Mutating an antibody Fv against ribosome hibernation promoting factor

The starting design is an antibody Fv that sits on a mostly helical patch of ribosome hibernation promoting factor from unclassified Candidatus Aminicenantes. All structures and effects on binding here are computed, not measured.

Target: MEVKFTSRGADLPAKAKDYCQRRIKTLEKKLKSLMEINVVYNSEKYRHRVELKVRWKGGLVTVEAENEDLLTSFGEAFDQLEKRLRKEKEKQREKKRRASKGKERPVSETQEFPPAPKRVIPSHDFSLKPMDLEEAIFQMESKRRDVFLFFNQTNGRWNVVYRRRDGHFGLINPE

Starting design: VH: EVQLVESGGGLVQPGKSLKLSCEASGFDFEDYSMHWVRQAPGRGLESVAYIGLDGSDKKYADAVKGRFTVSRDNAKNLLFLQMNILKSEDTAMYYCARGLLGLDYWGQGTMVTVSS VL: DIQMTQSPSSLPASLGDRVTINCQASQDILLFLNWYQQKPGKAPKLLIYYAKKLADGVPSRFSGSGSGRDSSFTISSLESEDIGSYYCQQDYTALVTFGPGTKLEIK

Here is the predicted structure of the unmutated complex.
């Protein structure tokens, strides 16, 4: 897979490039069909715009984000990219279920972030949208988390789904 | 847990060489940039070298360019600093540190003394 | 190379004081500024990264602010365990650069 960096208005800071390389490595583990990623960075005064152009087996995907905080722009761009790729993977899963009797395997968990020292990092990796348990498990796996808080539309309650050490999923359903 | 352990320091004569090692454990070593930072006795912190995630991007402080070489072996979780043509001003405690945002884990350091 | 300066170089203070240390970079470094504490005989400890984010296990009395060329570090209420040297450090470039340090002493 080929990775290209383009910057305009200012040089790409070393930590932004490192961040991209880590996120791209994670994407490559999830989606082996990645062929090329072009990272385009534009700096204009206090605005940092990031565009990711990704060529993969299913075609070309382009996402962009802009923020006054440079690393937030990169984070948002990669989050949009993962959301797009999750949608494409879900389309392939649904198509495969209709046309094939093959069973899907659990995706190996990897964190989107490099492991950090033991810090309390606020998480915004939950959804306020109601969803069923199957969608919650999918979101937990696509975000590579061991635990996921969601509003379960089946029972109308907040639930937590988590990965057990034995490889099964646990569900916390407070009544 | 995350650990970084430096080794290879010691007393050496000017003009000689030393090779420092840093052994990493408790994290995916290949996902981090790595840094060598030194501190002369009673002095502040001075960056010596940087090496990127895959080992291809390397940077050096001006004071050590052409004399020091940083390298890494991601398969063995090892970081190295080859120090050639050592000078008395290279006398310092040498730390390896893990880079992401900030240098969030440091080793305990290994002392290098360059003296006649 | 990005040069970093700190002020003051030495800071005597009393327990409970609000302490502020300033840092300047020779160029715009956005939010790529970190703060470290070093106790005598110990390796440095990361306190603040990305200008204002607290590192893991760091008490909330520590804070950072600023961006661009000018940043500051504050201890809201000085405790006896806060004695040591404090360094700012840019990581905008691959080769990082430290400020000269501020020695914090209890009066």
């Amino acid at each position: 897979m080929e990775v290209k960096f383009t910057s305009r208005g200012a040089d790409l800071p070393a930590k932004a490039k490192d961040y991209c390389q880590r996120r791209i490595k994670t994407l490559e583990k999830k989606l082996k069909s990645l062929m090329e990623i072009n990272v385009v960075y534009n700096s204009e005064k206090y605005r940092h715009r990031v565009e990711l152009k990704v060529r993969w087996k299913g075609g070309l995907v382009t996402v962009e984000a802009e923020n006054e905080d440079l690393l937030t722009s990169f984070g948002e761009a990669f989050d949009q990219l993962e959301k797009r790729l999750r949608k494409e993977k879900e389309k392939q899963r649904e198509k495969k279920r209709r046309a094939s009797k093959g069973k899907e395997r659990p995706v190996s968990e990897t964190q989107e972030f490099p492991p950090a020292p033991k810090r309390v990092i606020p998480s915004h990796d939950f959804s306020l949208k109601p969803m069923d348990l199957e969608e919650a498990i999918f979101q937990m796996e696509s975000k590579r988390r061991d635990v996921f808080l969601f509003f379960n539309q089946t029972n109308g309650r907040w639930n937590v789904v988590y990965r057990r050490r034995d490889g099964h999923f646990g569900l916390i359903n407070p009544e | 847990e995350v650990q970084l352990v430096e080794s290879g320091g010691g007393l050496v004569q000017p003009g000689k060489s030393l090779k420092l090692s840093c052994e990493a454990s408790g994290f995916d070593f290949e996902d981090y940039s790595m840094h060598w930072v030194r501190q002369a006795p009673g002095r502040g912190l001075e960056s010596v070298a940087y090496i990127g995630l895959d080992g291809s991007d390397k940077k050096y402080a001006d004071a050590v360019k052409g004399r020091f070489t940083v390298s890494r072996d991601n398969a063995k979780n090892l970081l190295f600093l080859q120090m050639n043509i050592l000078k008395s001003e290279d006398t310092a405690m040498y730390y390896c540190a893990r880079g992401l945002l900030g240098l969030d884990y440091w080793g305990q350091g290994t002392m290098v003394t360059v003296s006649s | 190379d990005i040069q970093m300066t700190q002020s003051p170089s030495s800071l005597p203070a009393s327990l409970g004081d609000r302490v502020t240390i300033n840092c300047q970079a020779s160029q715009d470094i956005l939010l790529f500024l970190n703060w470290y504490q070093q106790k005598p005989g110990k390796a440095p400890k990361l306190l603040i990264y990305y200008a204002k984010k607290l590192a893991d296990g760091v008490p909330s009395r520590f804070s950072g602010s600023g961006s661009g060329r000018d940043s500051s570090f504050t201890i809201s209420s000085l405790e006896s365990e806060d004695i040591g040297s404090y360094y700012c450090q840019q990581d905008y470039t691959a080769l990082v650069t430290f400020g000269p340090g501020t020695k914090l002493e209890i009066k």

Numbering is sequential along each chain, with no antibody scheme applied. Binder residues are marked heavy or light, and unmarked residues belong to the target.

Heavy E30 and heavy D31 form salt bridges with K25, and heavy L53 rests against D18. Heavy S33 and the backbone of heavy L100 hydrogen-bond to K15, while that leucine also lies on R22 and heavy L101 meets L71. Light F32 covers P13, K15 and L71, light D91 touches K15, light Y92 holds P13 and A14, and light Y50 engages D69 and L71. Elsewhere, light L30 meets H48 and light Y49 meets R119. Each variant is compared with the incumbent, the best design so far.

The first variant is heavy L100I + light Y50G. The CDR-H3 leucine contacts K15 and R22, and the CDR-L2 tyrosine packs against D69 and L71, hydrogen-bonding to D69 and the L71 backbone. The pair is predicted to weaken binding greatly and is dropped. No reliable pose emerges. Losing the tyrosine's ring and hydroxyl is the likelier cause, although the two mutations are not tested apart.

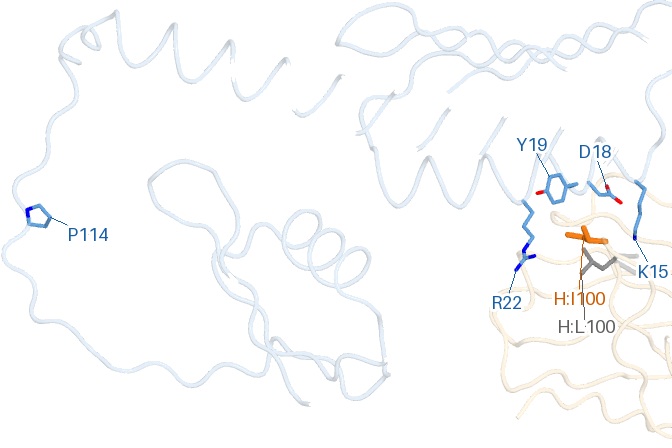
Heavy L100I near K15, D18, Y19, R22 and P114, with the old side chain gray, the new one orange and target residues blue. These views use one predicted model apiece and draw its polar contacts as dashes; the description keeps to bonds found in a majority of the models.

Heavy S33I + heavy L100R replaces the CDR-H1 serine that bonds to K15 and the leucine lying on R22. Against the incumbent, it computes as about equivalent and is not kept. The pose shifts, and heavy I33 packs against D18 in place of the serine's bond. Heavy R100 keeps the backbone bond to K15 and the contact with R22, but puts two positive charges close together. Gains and costs may cancel.

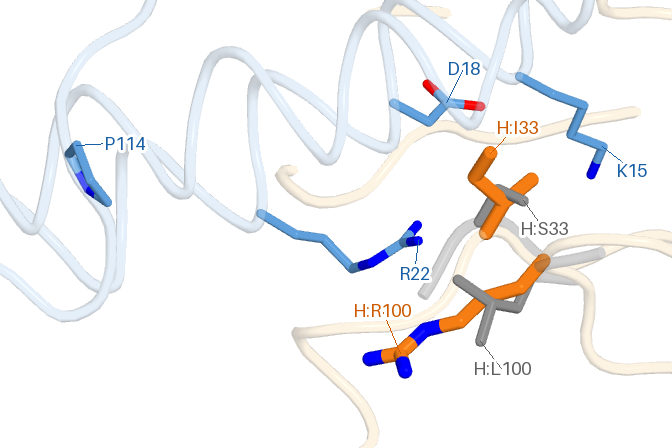
Heavy S33I + heavy L100R with target K15, D18, R22 and P114.

Heavy L53Y enlarges the CDR-H2 leucine resting on D18. The predicted interface is far worse than the incumbent's, and the Fv cannot be placed with confidence. A long, rigid aromatic side chain may not fit where leucine sits against the helix.

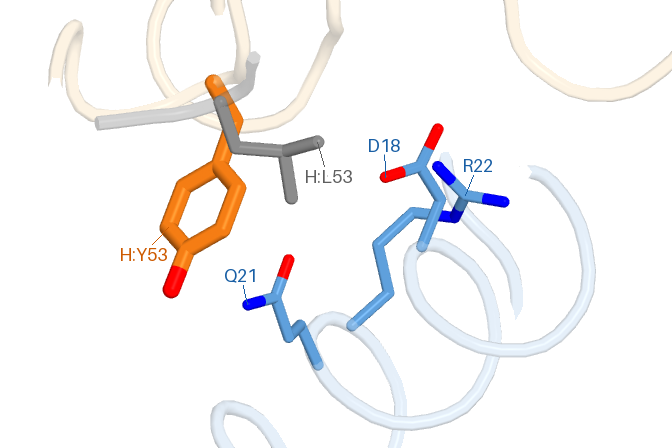
Heavy L53Y laid onto the earlier design's pose, with target D18, Q21 and R22.

Heavy L100G + light Y92F removes the side chain on R22 and takes the hydroxyl off the CDR-L3 ring on P13. Together they strengthen predicted binding, and this variant becomes the incumbent. Heavy G100 keeps the backbone bond to K15, and light F92 keeps both the P13 packing and the backbone bond with A14. The pose shifts, and heavy S33 gains a hydrogen bond to D18. Less bulk may let the loops settle better, but neither mutation can be credited alone.

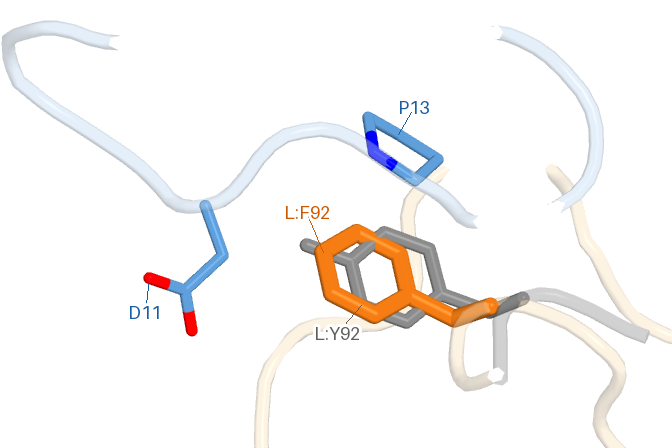
Light Y92F with target D11 and P13.

Heavy L53N + heavy D57Y changes the leucine on D18 and a CDR-H2 aspartate with no consistent target contact. Relative to the incumbent, the prediction is far worse. There is no dependable pose to inspect. Asparagine may be a poor substitute for leucine's nonpolar surface, though the added tyrosine could also interfere.

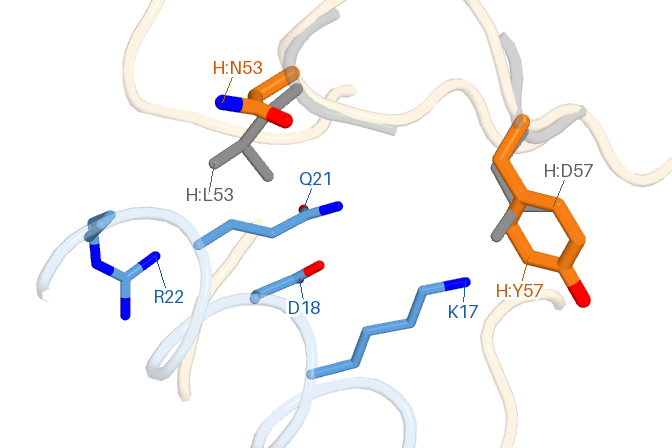
Heavy L53N + heavy D57Y laid onto the earlier design's pose, with target K17, D18, Q21 and R22.

Heavy D31E + heavy L53S lengthens the CDR-H1 aspartate, which now touches R22 as well as pairing with K25, and shrinks the leucine on D18. The modelled interface falls far below the incumbent's, with no settled placement. Every replacement tried at heavy 53 shares this result, which suggests that leucine's shape and nonpolar character matter, although only the tyrosine is tested alone.

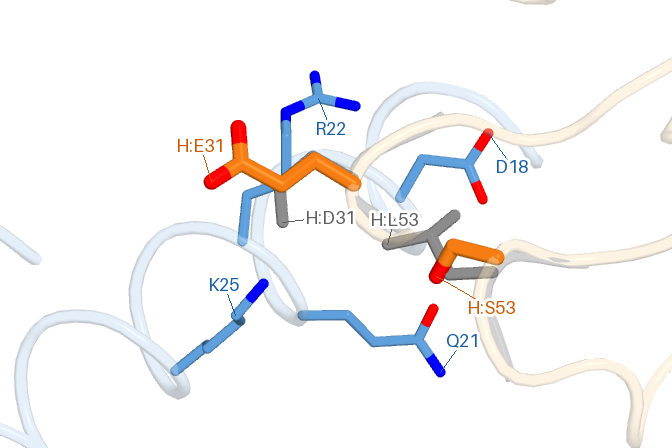
Heavy D31E + heavy L53S laid onto the earlier design's pose, with target D18, Q21, R22 and K25.

Heavy Y50R + heavy G99A alters a CDR-H2 tyrosine that hydrogen-bonds to D18 and a CDR-H3 glycine whose backbone bonds to K15. The pair leaves predicted binding about as it is, so the incumbent stays. Heavy R50 forms a salt bridge with D18, and heavy A99 only grazes R22. Light D91 gains a salt bridge with K15, and heavy E30 a backbone bond to K25. A backbone bond to K15 passes from heavy G100 to heavy L101, which loses its packing on K15 and L71. The new polar contacts seem only to offset the losses.

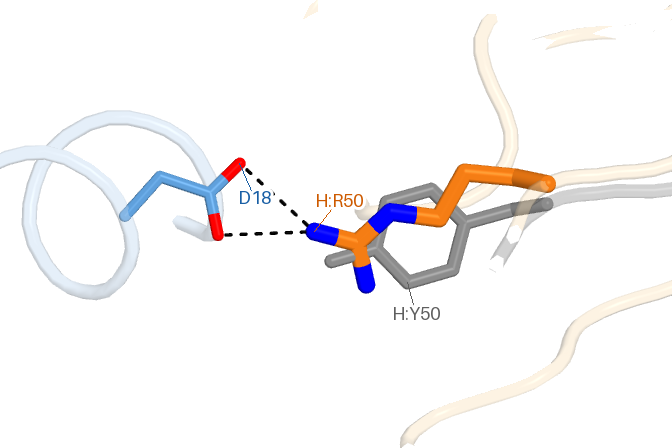
Heavy Y50R with target D18.

Light L30G removes the CDR-L1 side chain that leans on H48. Compared with the incumbent, it computes as far worse and yields no trustworthy pose. The lost packing may be responsible, or glycine may loosen the loop that also carries light F32.

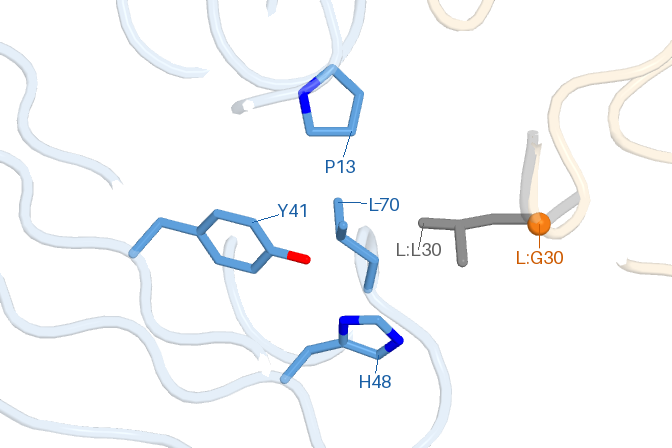
Light L30G laid onto the earlier design's pose, with target P13, Y41, H48 and L70.

Heavy D31I puts a branched hydrocarbon in place of the aspartate that touches R22 and pairs with K25. Its predicted interface is far better than the incumbent's, and the mutation is carried forward. Heavy I31 packs against both R22 and K25, probably using the aliphatic stems beneath their charged tips. The pose shifts: heavy E30 leaves K25 to pack and form a salt bridge with K29, heavy D28 also pairs with K29, and heavy L53 leaves D18. The gain plausibly combines nonpolar packing with charge pairing one helical turn farther along.

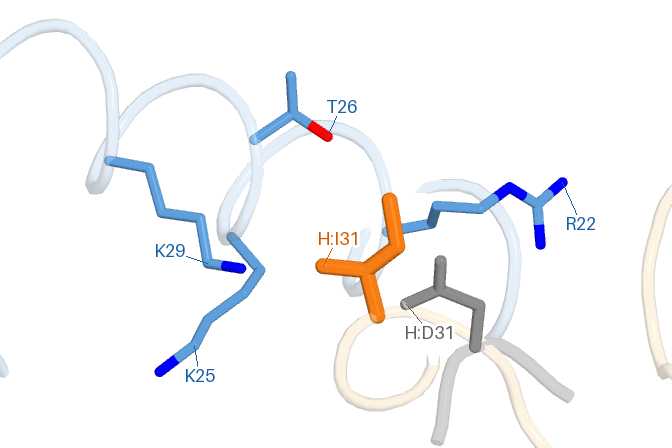
Heavy D31I with target R22, K25, T26 and K29.

Heavy S33L replaces the serine now hydrogen-bonded to D18. It is predicted to weaken binding sharply, and no convincing pose is found. Leucine's side chain cannot make that bond and may crowd the helix. Isoleucine is tolerated here in the starting design alongside heavy L100R, so the preference for serine may depend on the pose or the neighbouring residues.

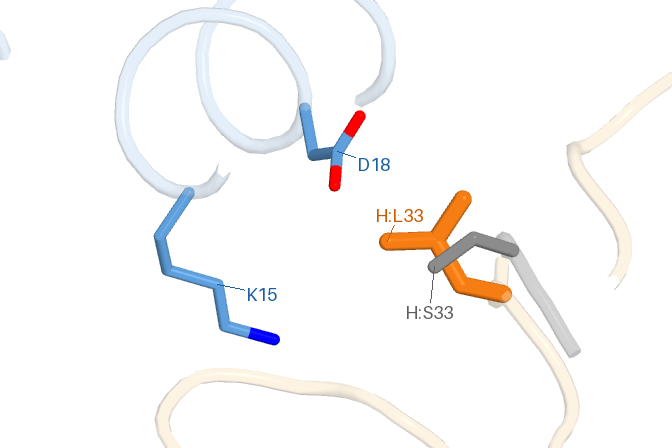
Heavy S33L with target K15 and D18.

Light T93L changes a CDR-L3 threonine that only brushes A14. Against the incumbent, the computed result is worse. The leucine makes just as little contact with A14, while light F32 gains packing on L70. These contacts do not explain the decline.

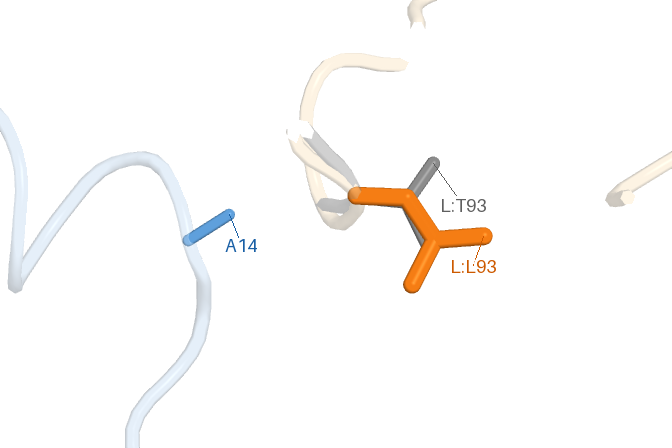
Light T93L with target A14.

Heavy Y32D swaps the CDR-H1 ring lying against R22 for a short acid. The interface is predicted to be worse than the incumbent's. Heavy D32 forms a salt bridge with R22 and heavy Y50 gains a hydrogen bond to D18, but heavy G99 loses the backbone bond it makes to R22 in the incumbent. A broad ring may suit this arginine better than a carboxylate, which must shed water to pair with it.

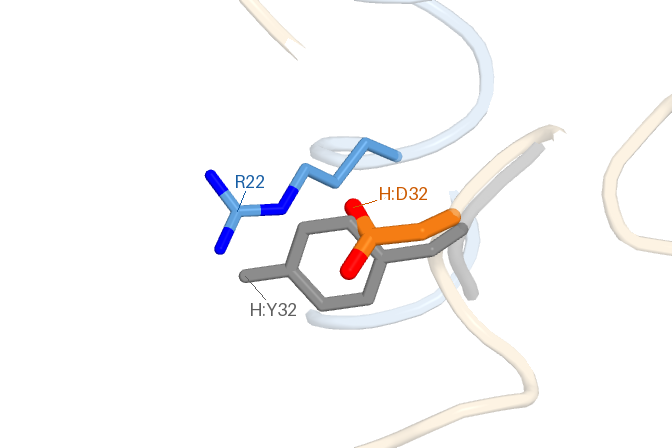
Heavy Y32D with target R22.

Heavy G99W adds a large aromatic side chain to the glycine whose backbone bonds to R22. This strengthens modelled binding, and the variant becomes the incumbent. Heavy W99 keeps that bond and spreads over A14, K15 and D18. Heavy L101 gains a backbone bond to K15 and light F32 reaches L70, while heavy E30 loses its packing on K29 but keeps the salt bridge. The indole probably fills space along the helix that glycine leaves open and alanine is too small to cover.

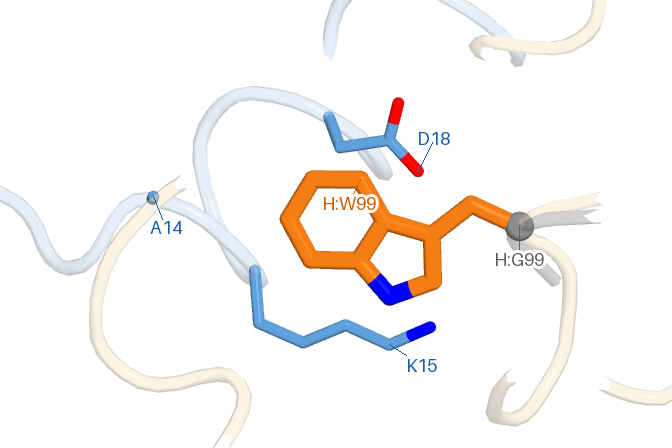
Heavy G99W with target A14, K15 and D18.

Heavy G100E puts an acid on the glycine whose backbone bonds to K15. Relative to the incumbent, the prediction is about equivalent, and glycine stays. Heavy E100 keeps the bond and lies against R22 without a salt bridge, while light F32 loses L70. The backbone bond survives with leucine, arginine, glycine and glutamate, suggesting that this position works mainly through its main chain.

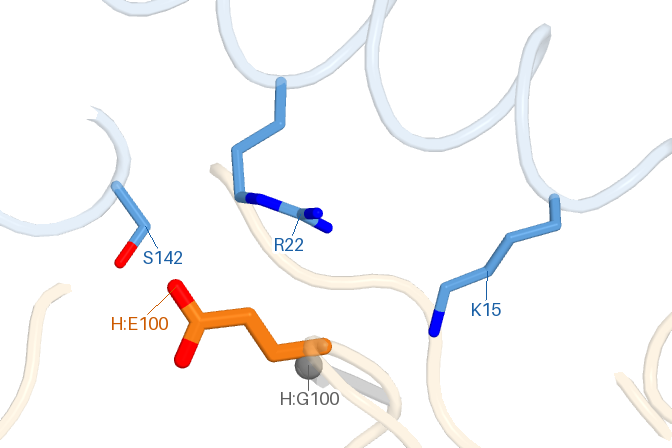
Heavy G100E, with the old binder laid onto the new pose, beside target K15, R22 and S142.

Light Y50Q + light D91L replaces the tyrosine that packs and hydrogen-bonds at D69 and L71, and the CDR-L3 aspartate touching K15. The computed interface is far worse than the incumbent's. In a shifted pose, light Q50 retains only the L71 packing, and heavy L101 loses its bond to K15. Light L91 still touches K15 and adds a backbone bond with it, and light K53 pairs with D69. The lost tyrosine contacts probably outweigh these gains, consistent with the variant carrying light Y50G, though neither isolates the position.

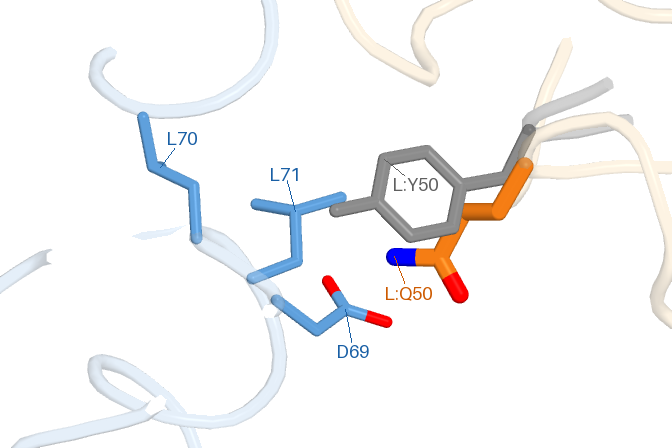
Light Y50Q with target D69, L70 and L71.

Light F92G removes the ring on P13 from a residue that also shares a backbone bond with A14. Predicted binding is essentially unchanged, and phenylalanine stays. Light G92 keeps the backbone bond, while the P13 packing and the light D91 contact with K15 disappear. The main chain appears to matter more here than the ring.

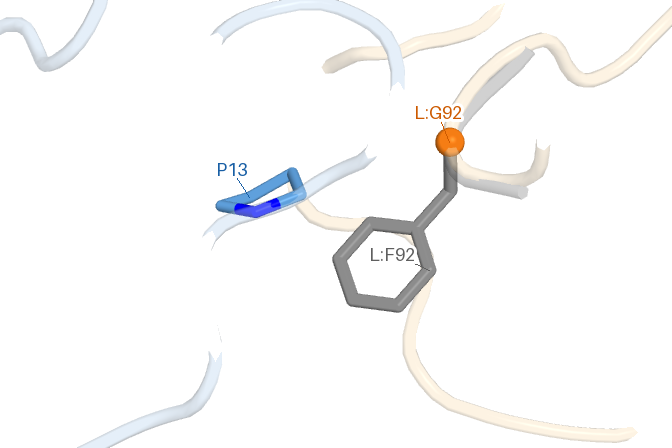
Light F92G with target P13.

The best design overall carries heavy D31I + heavy G99W + heavy L100G + light Y92F. It is predicted to bind far better than the starting design, and its interface is modelled with confidence.

Final design: VH: EVQLVESGGGLVQPGKSLKLSCEASGFDFEIYSMHWVRQAPGRGLESVAYIGLDGSDKKYADAVKGRFTVSRDNAKNLLFLQMNILKSEDTAMYYCARWGLGLDYWGQGTMVTVSS VL: DIQMTQSPSSLPASLGDRVTINCQASQDILLFLNWYQQKPGKAPKLLIYYAKKLADGVPSRFSGSGSGRDSSFTISSLESEDIGSYYCQQDFTALVTFGPGTKLEIK

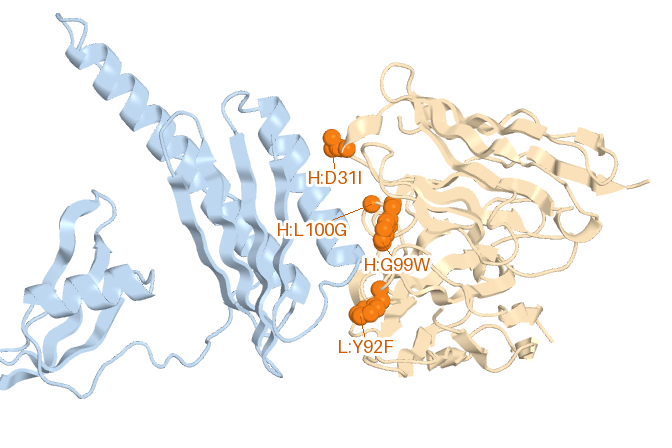
The whole final complex, with the target pale blue, the binder pale orange and side chains that differ from the start as orange spheres.

The predictions favor nonpolar and aromatic packing along this target's highly charged helix: isoleucine at heavy 31 across R22 and K25, tyrosine at heavy 32 on R22, and tryptophan at heavy 99 over A14, K15 and D18. Around these, the favored design has acids at heavy 28 and heavy 30 for K29, a small hydrogen-bonding serine at heavy 33 for D18, and leucine at heavy 53, now against Q21 and K25. Aromatics also carry the neighbouring patch, with light F32 on P13, K15, L70 and L71, and light Y50 packing and hydrogen-bonding at D69 and L71. Heavy 100 and light 92 supply backbone bonds and accept varied side chains.

The predictions argue against replacing heavy L53 or light Y50, cutting light L30 to glycine, and putting leucine at heavy 33 or light 93. They also caution against matching every target charge with its opposite: at heavy 31 and heavy 32, side chains that pack are favored over aspartates that form salt bridges.